Nanobody Substitutions at the Helix and Loop Surface of YciH

The target is the stress response translation initiation inhibitor YciH from Candidatus Thermoplasmatota, possibly one domain of the full protein.

Target sequence: MFIKIYVDVRRYGKKVTIIDGFDPKLVDLEEIAKMLKKKVAAGGTVKNGRIEIQGDHREKIAKILEDMGYTVEVL

Starting nanobody sequence: EVQLQASGGGLVQAGGSLRLSCAASRSFDDDTIFGWYRQAPGKQRELVASILGDVFKFYPDSVKGRFAISRDNAENTVYLQMNSLKPEDTAVYYCNTYKNGREQFWGQGTQVTVSS

Every structure, contact and outcome given here is a computer model's estimate of the interface, not a laboratory measurement.

Trial 1 combines p.Asp31Tyr/p.Leu52Val. In the starting design, CDR1 Asp31 lies against target Lys39 and bonds to it through its own backbone, while CDR2 Leu52 packs on target Met35, Lys39 and Met68. Predicted affinity falls sharply, and the starting design remains the running best. The model settles on no reliable placement for either new residue. Valine is smaller than leucine and may fill the space between the two methionines less well, but the pair does not show which substitution matters more.

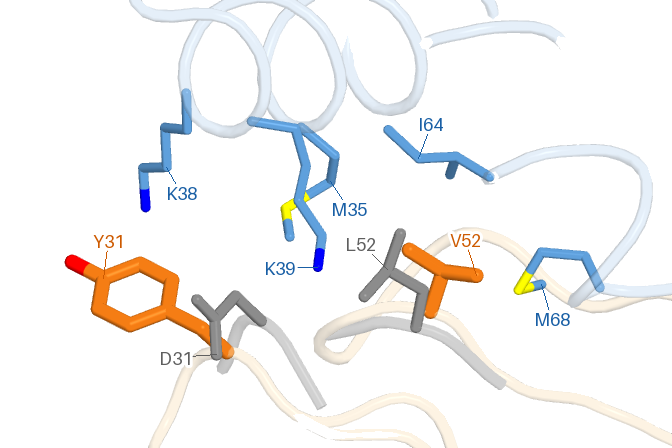
p.Asp31Tyr/p.Leu52Val laid onto the earlier pose, with the old side chains in gray, the new ones in orange and target residues including Met35, Lys38 and Met68 in blue. The close-ups each come from a single predicted structure, whose polar contacts are dashed; the text follows the consensus of the predictions, so the two can differ.

Trial 2 tests p.Ile33Leu/p.Ser50Trp. CDR1 Ile33 packs on target Asp67 and Met68; CDR2 Ser50 touches Met68 and uses its side chain to hydrogen-bond to that residue's backbone. There is a large fall in predicted affinity, so the running best stands. No trustworthy contacts can be read for the variant. Tryptophan is far bulkier than serine, and crowding beside Met68 is a plausible cause, although the leucine cannot be excluded.

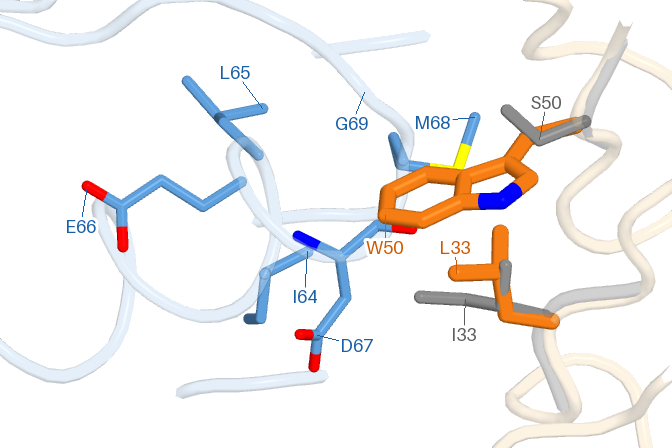
p.Ile33Leu/p.Ser50Trp laid onto the earlier pose, near target Asp67, Met68 and Gly69.

Trial 3 pairs p.Asp31Glu/p.Phe58Pro. Asp31 is again the residue beside target Lys39, and CDR2 Phe58 covers target Met68, Gly69 and Tyr70. Predicted affinity drops by a wide margin, and the substitutions are not carried forward. The modelled complex is too uncertain to give new contacts. Proline lacks the aromatic ring that Phe58 lays on this loop, which probably hurts, but the effect of glutamate at 31 is not separated from it.

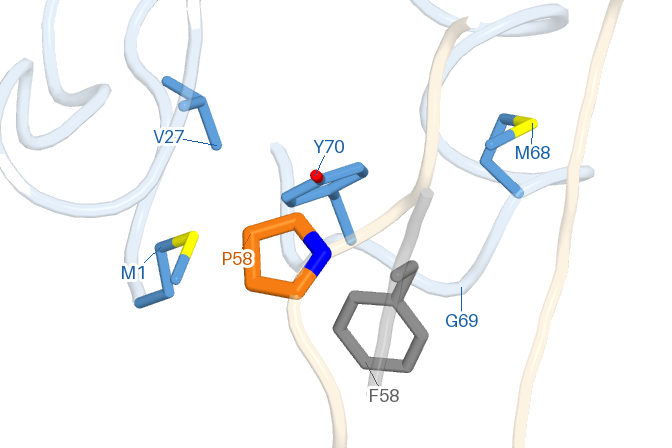
p.Phe58Pro laid onto the earlier pose, with target Met68, Gly69 and Tyr70 among the residues drawn.

Trial 4 joins p.Ser50Ala/p.Phe58His. The serine supplies the side-chain hydrogen bond to the backbone of target Met68, and the phenylalanine packs on Met68, Gly69 and Tyr70. The model again expects much weaker binding: predicted affinity falls steeply, and the running best is kept. The placement of both new residues is unclear. Alanine cannot make the serine's hydrogen bond, and histidine is more polar than phenylalanine; either change could contribute.

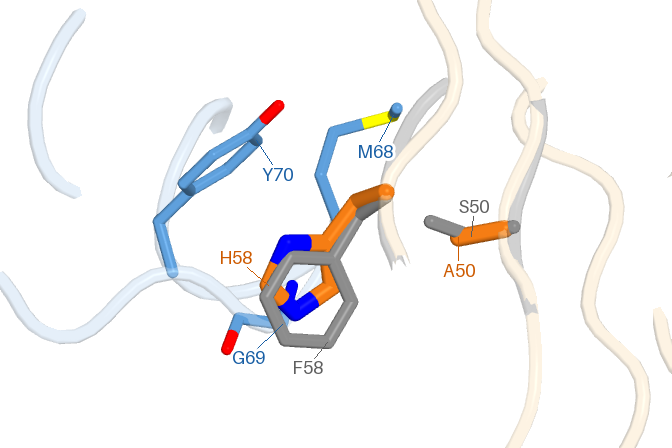
p.Ser50Ala/p.Phe58His laid onto the earlier pose, beside target Met68, Gly69 and Tyr70.

Trial 5 makes p.Asp31Thr/p.Lys57Thr. Asp31 contacts target Lys39 as before, and CDR2 Lys57 forms a hydrogen bond from its backbone to target Tyr70. Predicted affinity rises, and this double variant becomes the running best. Thr31 keeps the backbone bond to Lys39 and now packs on Lys38 as well; Thr57 keeps its backbone bond to Tyr70. The added Lys38 contact may help, but the two substitutions are not tested apart.

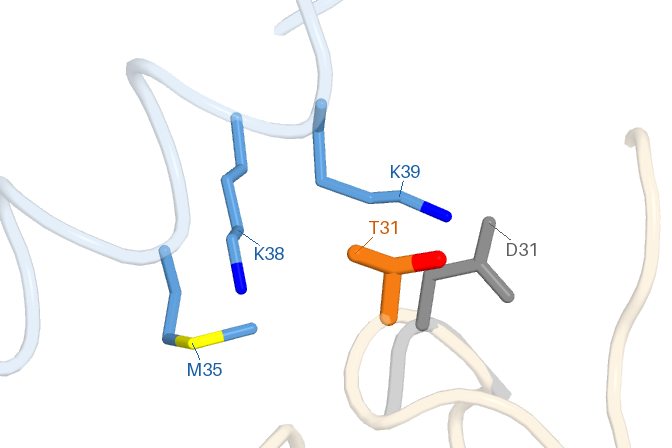
p.Asp31Thr beside target Met35, Lys38 and Lys39.

Trial 6 adds p.Gly53Ser/p.Asn100Asp. CDR2 Gly53 makes only a glancing contact with target Met35, and CDR3 Asn100 has no lasting contact with the target. Predicted affinity falls, though less steeply than in the first four trials, and the running best is unchanged. Neither Ser53 nor Asp100 holds a steady target contact. Losing so slight a touch on Met35 hardly accounts for the result, so the cause stays open.

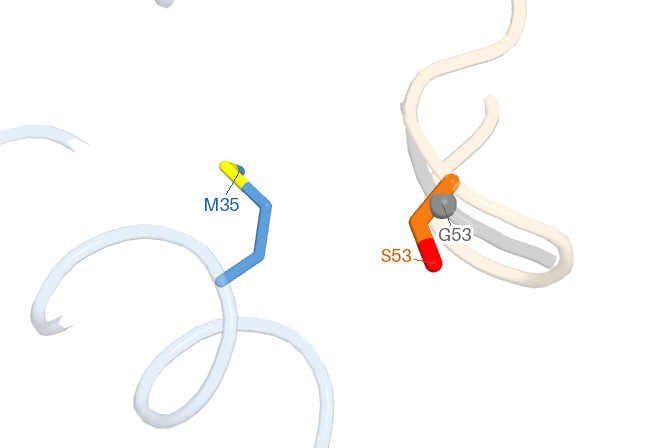
p.Gly53Ser near target Met35.

Trial 7 introduces p.Ser50Phe/p.Val55Pro. Ser50 still bonds through its side chain to the backbone of target Met68, while CDR2 Val55 packs on target Glu31. A large loss of predicted affinity follows, and neither substitution is retained. The variant has no dependable pose. Phenylalanine is larger than serine and cannot replace its hydrogen bond, which may explain part of the loss; the contribution of proline is unknown.

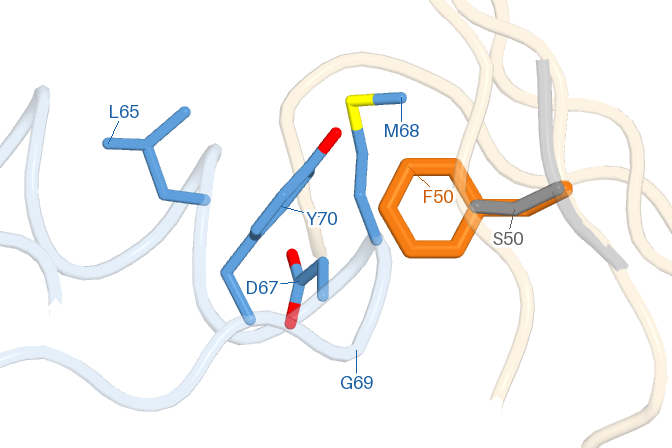
p.Ser50Phe laid onto the earlier pose, with target Asp67, Met68 and Tyr70 among the residues drawn.

Trial 8 changes CDR3 with p.Tyr98Ser/p.Gly101Arg. Tyr98 packs on target Asp67, and Gly101 only brushes target Lys63 and Asp67. Predicted affinity rises, and the pair joins the running best. Ser98 still packs on Asp67, while Arg101 forms a salt bridge with Asp67 and a side-chain hydrogen bond to its backbone. Neighboring Arg102 now also sits near Lys63, a like charge. The new pairing of opposite charges at Asp67 is the likeliest benefit, though Ser98 arrives with it.

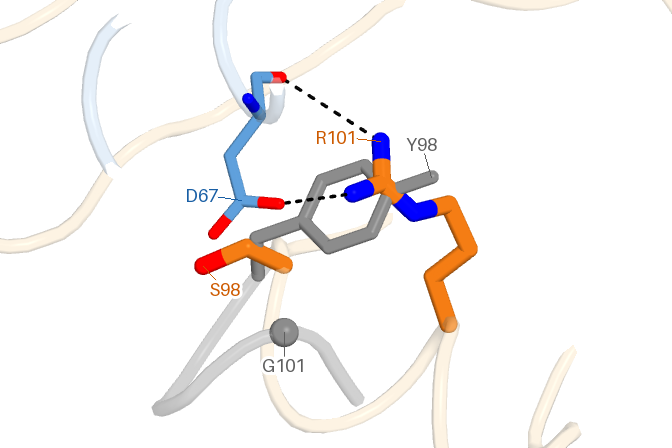
p.Tyr98Ser/p.Gly101Arg at target Asp67, with the old binder laid onto the new pose.

Trial 9 applies p.Ser50Ile/p.Arg102Ala. Ser50 keeps its role at target Met68, and in the running best CDR3 Arg102 forms a salt bridge with target Asp67 despite the nearby positive charge of Lys63. Predicted affinity plunges, leaving the running best in place. The new side chains cannot be placed with confidence. Isoleucine cannot supply the hydrogen bond and alanine cannot supply the charge, so both may matter, in proportions this trial leaves unresolved.

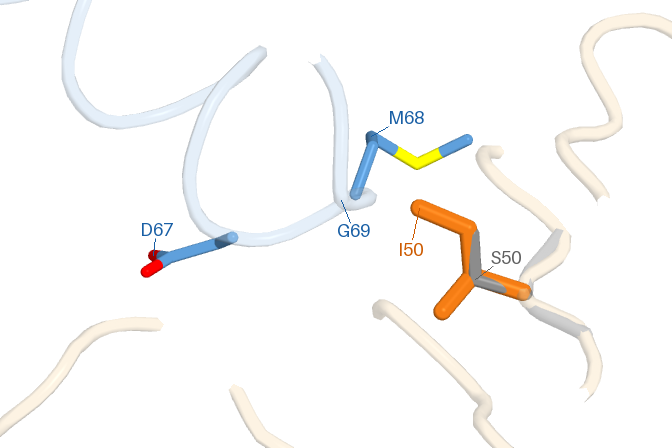
p.Ser50Ile laid onto the earlier pose, near target Asp67, Met68 and Gly69.

Trial 10 brings in p.Thr31Trp/p.Ser98His. Thr31 packs on target Lys38 and Lys39 and bonds to Lys39 through its backbone; Ser98 lies on target Asp67. The fall in predicted affinity is large, and the running best persists. Here the pose is readable: Trp31 packs on Met35, Lys38 and Lys39 but loses the backbone bond, and His98 still touches Asp67. Ile33 gains contact with Asp67, and Arg102 moves away from Lys63. The lost hydrogen bond may contribute, but these contacts do not fully explain so large a drop.

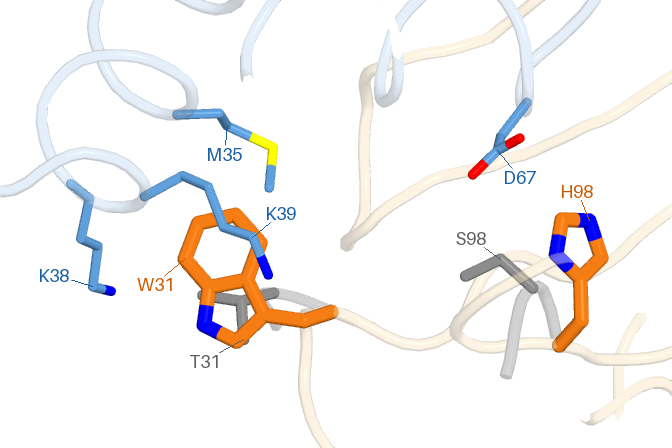
p.Thr31Trp/p.Ser98His with target Met35, Lys38, Lys39 and Asp67.

Trial 11 examines p.Phe56Ser/p.Ser98Phe. CDR2 Phe56 has the broadest contact in the interface, packing on target Phe22, Ile32, Leu65, Met68 and Tyr70, while Ser98 rests on Asp67. Predicted affinity falls heavily, and the running best does not change. No firm contacts emerge for the variant. Small, polar serine is a poor substitute for an aromatic ring among these largely hydrophobic residues, a likely reason, although Phe98 may also do harm.

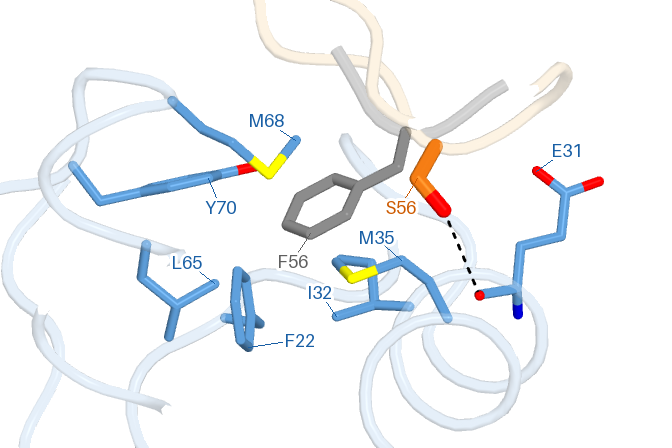
p.Phe56Ser with target Phe22, Ile32, Leu65, Met68 and Tyr70 among the residues drawn.

Trial 12 couples p.Phe58Trp/p.Arg102Tyr. Phe58 packs on target Met68, Gly69 and Tyr70; Arg102 pairs with Asp67 while lying close to Lys63. Predicted affinity falls, plainly but not drastically, and the running best is retained. Trp58 preserves all three packing contacts and adds a side-chain hydrogen bond to the backbone of Gly69, whereas Tyr102 has no steady contact. The lost salt bridge to Asp67 is the more visible deficit, though tryptophan's larger size could also count.

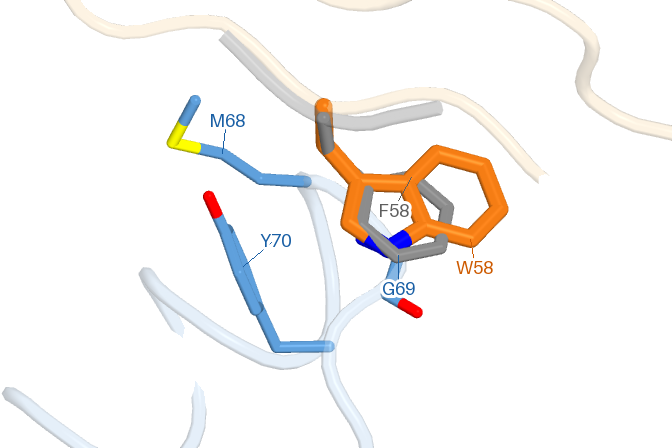
p.Phe58Trp beside target Met68, Gly69 and Tyr70.

Trial 13 sets p.Asp30Ile/p.Phe56Tyr. CDR1 Asp30 forms a salt bridge with target Lys38, and Phe56 fills its hydrophobic site. Predicted affinity declines greatly, and the earlier design is kept. The model offers no clear pose. Isoleucine has no charge to offer Lys38, and tyrosine brings a polar hydroxyl to a mostly greasy pocket; both are reasonable suspects.

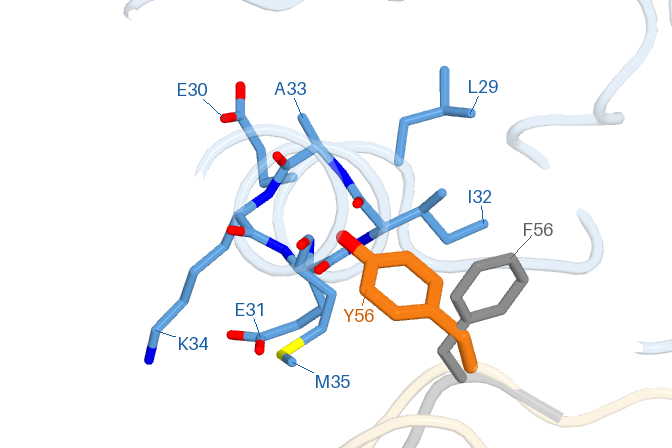
p.Phe56Tyr laid onto the earlier pose, with target Glu31, Ile32 and Met35 among the residues drawn.

Trial 14 carries p.Asp54Ser/p.Asn100Gly. Neither CDR2 Asp54 nor CDR3 Asn100 has a steady contact with the target. Predicted affinity rises, and the new pair is carried forward as the running best. Ser54 and Gly100 also make no lasting contact, but Leu52 gains packing on target Lys39. That gain is small, and the contacts do not reveal which substitution helps or how.

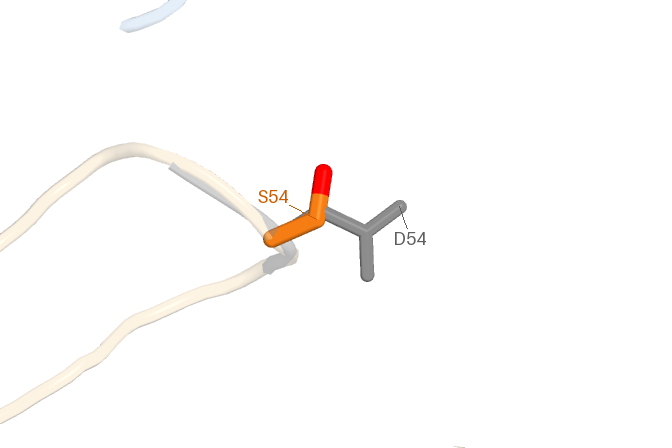
p.Asp54Ser, with no target residue close enough to be drawn.

Trial 15 uses p.Asp30Glu/p.Leu52Thr. Asp30 pairs with target Lys38, and Leu52 packs on Met35, Lys39 and Met68. Predicted affinity falls far, and the running best holds. Neither new residue has a reliable placement. Glutamate retains the negative charge, so the loss of leucine's hydrophobic bulk is a tempting explanation, but glutamate is also longer and is not cleared by this trial.

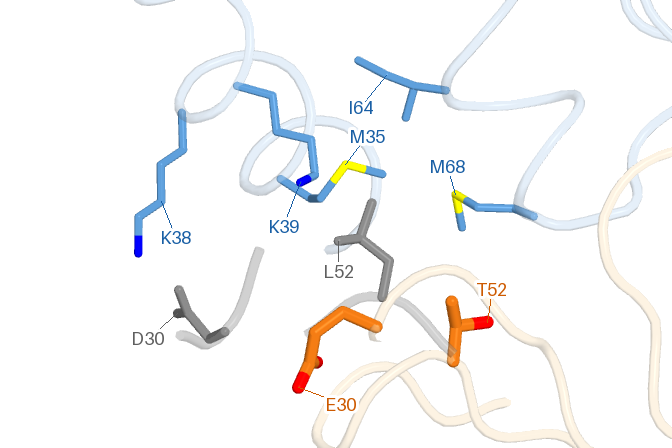
p.Asp30Glu/p.Leu52Thr, with target Met35, Lys38, Lys39 and Met68 among the residues drawn.

Trial 16 evaluates p.Phe28Leu/p.Phe58Tyr. CDR1 Phe28 has no steady target contact, and Phe58 packs on Met68, Gly69 and Tyr70. Predicted affinity holds about level, so the running best is not replaced. Leu28 remains without contact. Tyr58 keeps the packing and adds a side-chain hydrogen bond to the backbone of Gly69, but this extra bond brings no clear predicted gain.

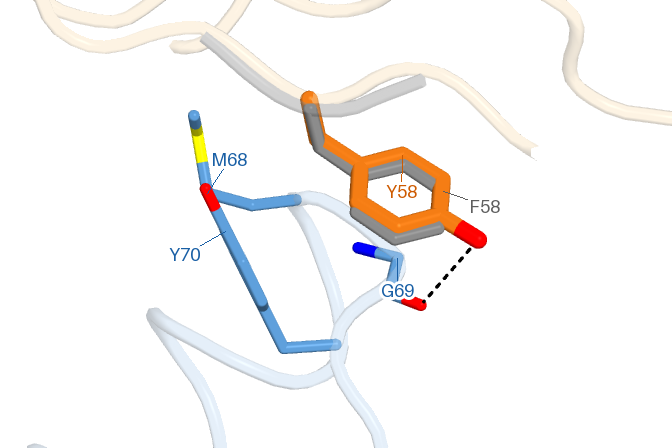
p.Phe58Tyr beside target Met68, Gly69 and Tyr70.

Trial 17 places p.Phe56Leu/p.Phe58Tyr in the running best. Phe56 spans Phe22, Ile32, Leu65, Met68 and Tyr70, and Phe58 covers the neighboring loop. Predicted affinity falls sharply, and the pair is not adopted. Leu56 loses contact with Leu65, and Leu52 loses Lys39, while Tyr58 repeats its contacts from trial 16. Since Tyr58 is roughly neutral there, suspicion falls on the loss of the aromatic ring at 56, without proof.

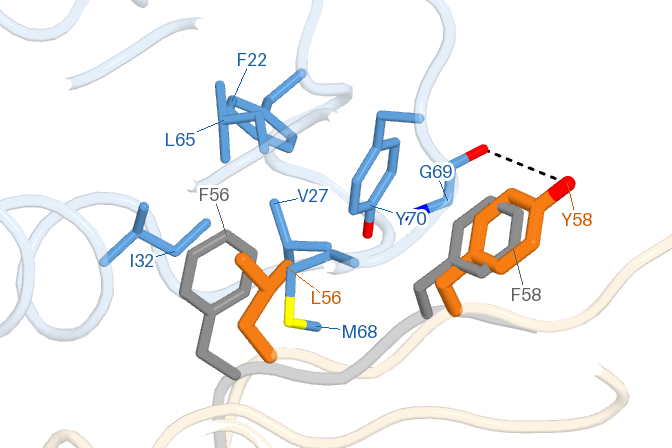
p.Phe56Leu/p.Phe58Tyr, with target Phe22, Ile32, Leu65 and Met68 among the residues drawn.

The overall best is the design from trial 14, which carries p.Asp31Thr/p.Asp54Ser/p.Lys57Thr/p.Tyr98Ser/p.Asn100Gly/p.Gly101Arg. Its predicted affinity is far above that of the starting design.

Final nanobody sequence: EVQLQASGGGLVQAGGSLRLSCAASRSFDDTTIFGWYRQAPGKQRELVASILGSVFTFYPDSVKGRFAISRDNAENTVYLQMNSLKPEDTAVYYCNTSKGRREQFWGQGTQVTVSS

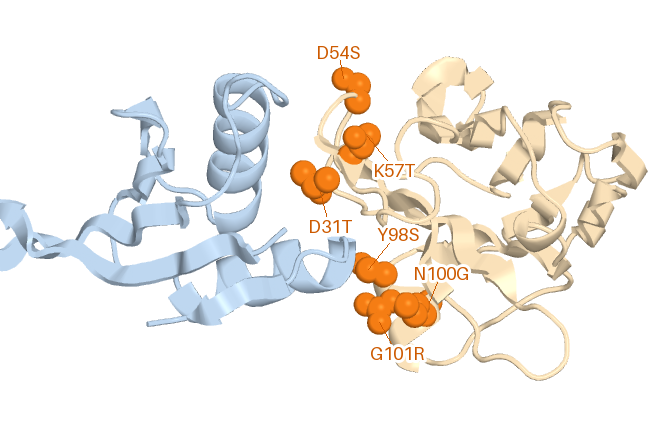
The whole final complex, with the target in pale blue, the binder in pale orange and the side chains that differ from the start as orange spheres.

Taken together, the predictions favor a binder with a hydrophobic center and charged or polar contacts around it. Phe56 anchors that center against target Phe22, Ile32, Leu65, Met68 and Tyr70; serine, tyrosine and leucine all accompany large losses there. Leu52 supports it on Met35, Lys39 and Met68, and designs with valine or threonine fare much worse. Position 58 favors an aromatic residue: phenylalanine and tyrosine look similar, tryptophan appears in a weaker design, and proline and histidine appear in much weaker ones. Ser50 is best left small and able to hydrogen-bond to Met68's backbone, since alanine, isoleucine, phenylalanine and tryptophan all coincide with steep falls.

At the edges, the predictions favor Asp30 opposite Lys38, threonine at 31 beside Lys38 and Lys39, and arginines at 101 and 102 facing Asp67. Ser98 suits the best design, while histidine and phenylalanine there accompany large losses. Ile33 and Val55 are also best kept, though each is tested only once. Because every trial changes two residues, these preferences remain provisional. What to avoid is clearer: bulk at 50, lost hydrophobic surface at 52 or 56, and removal of the positive charge facing Asp67.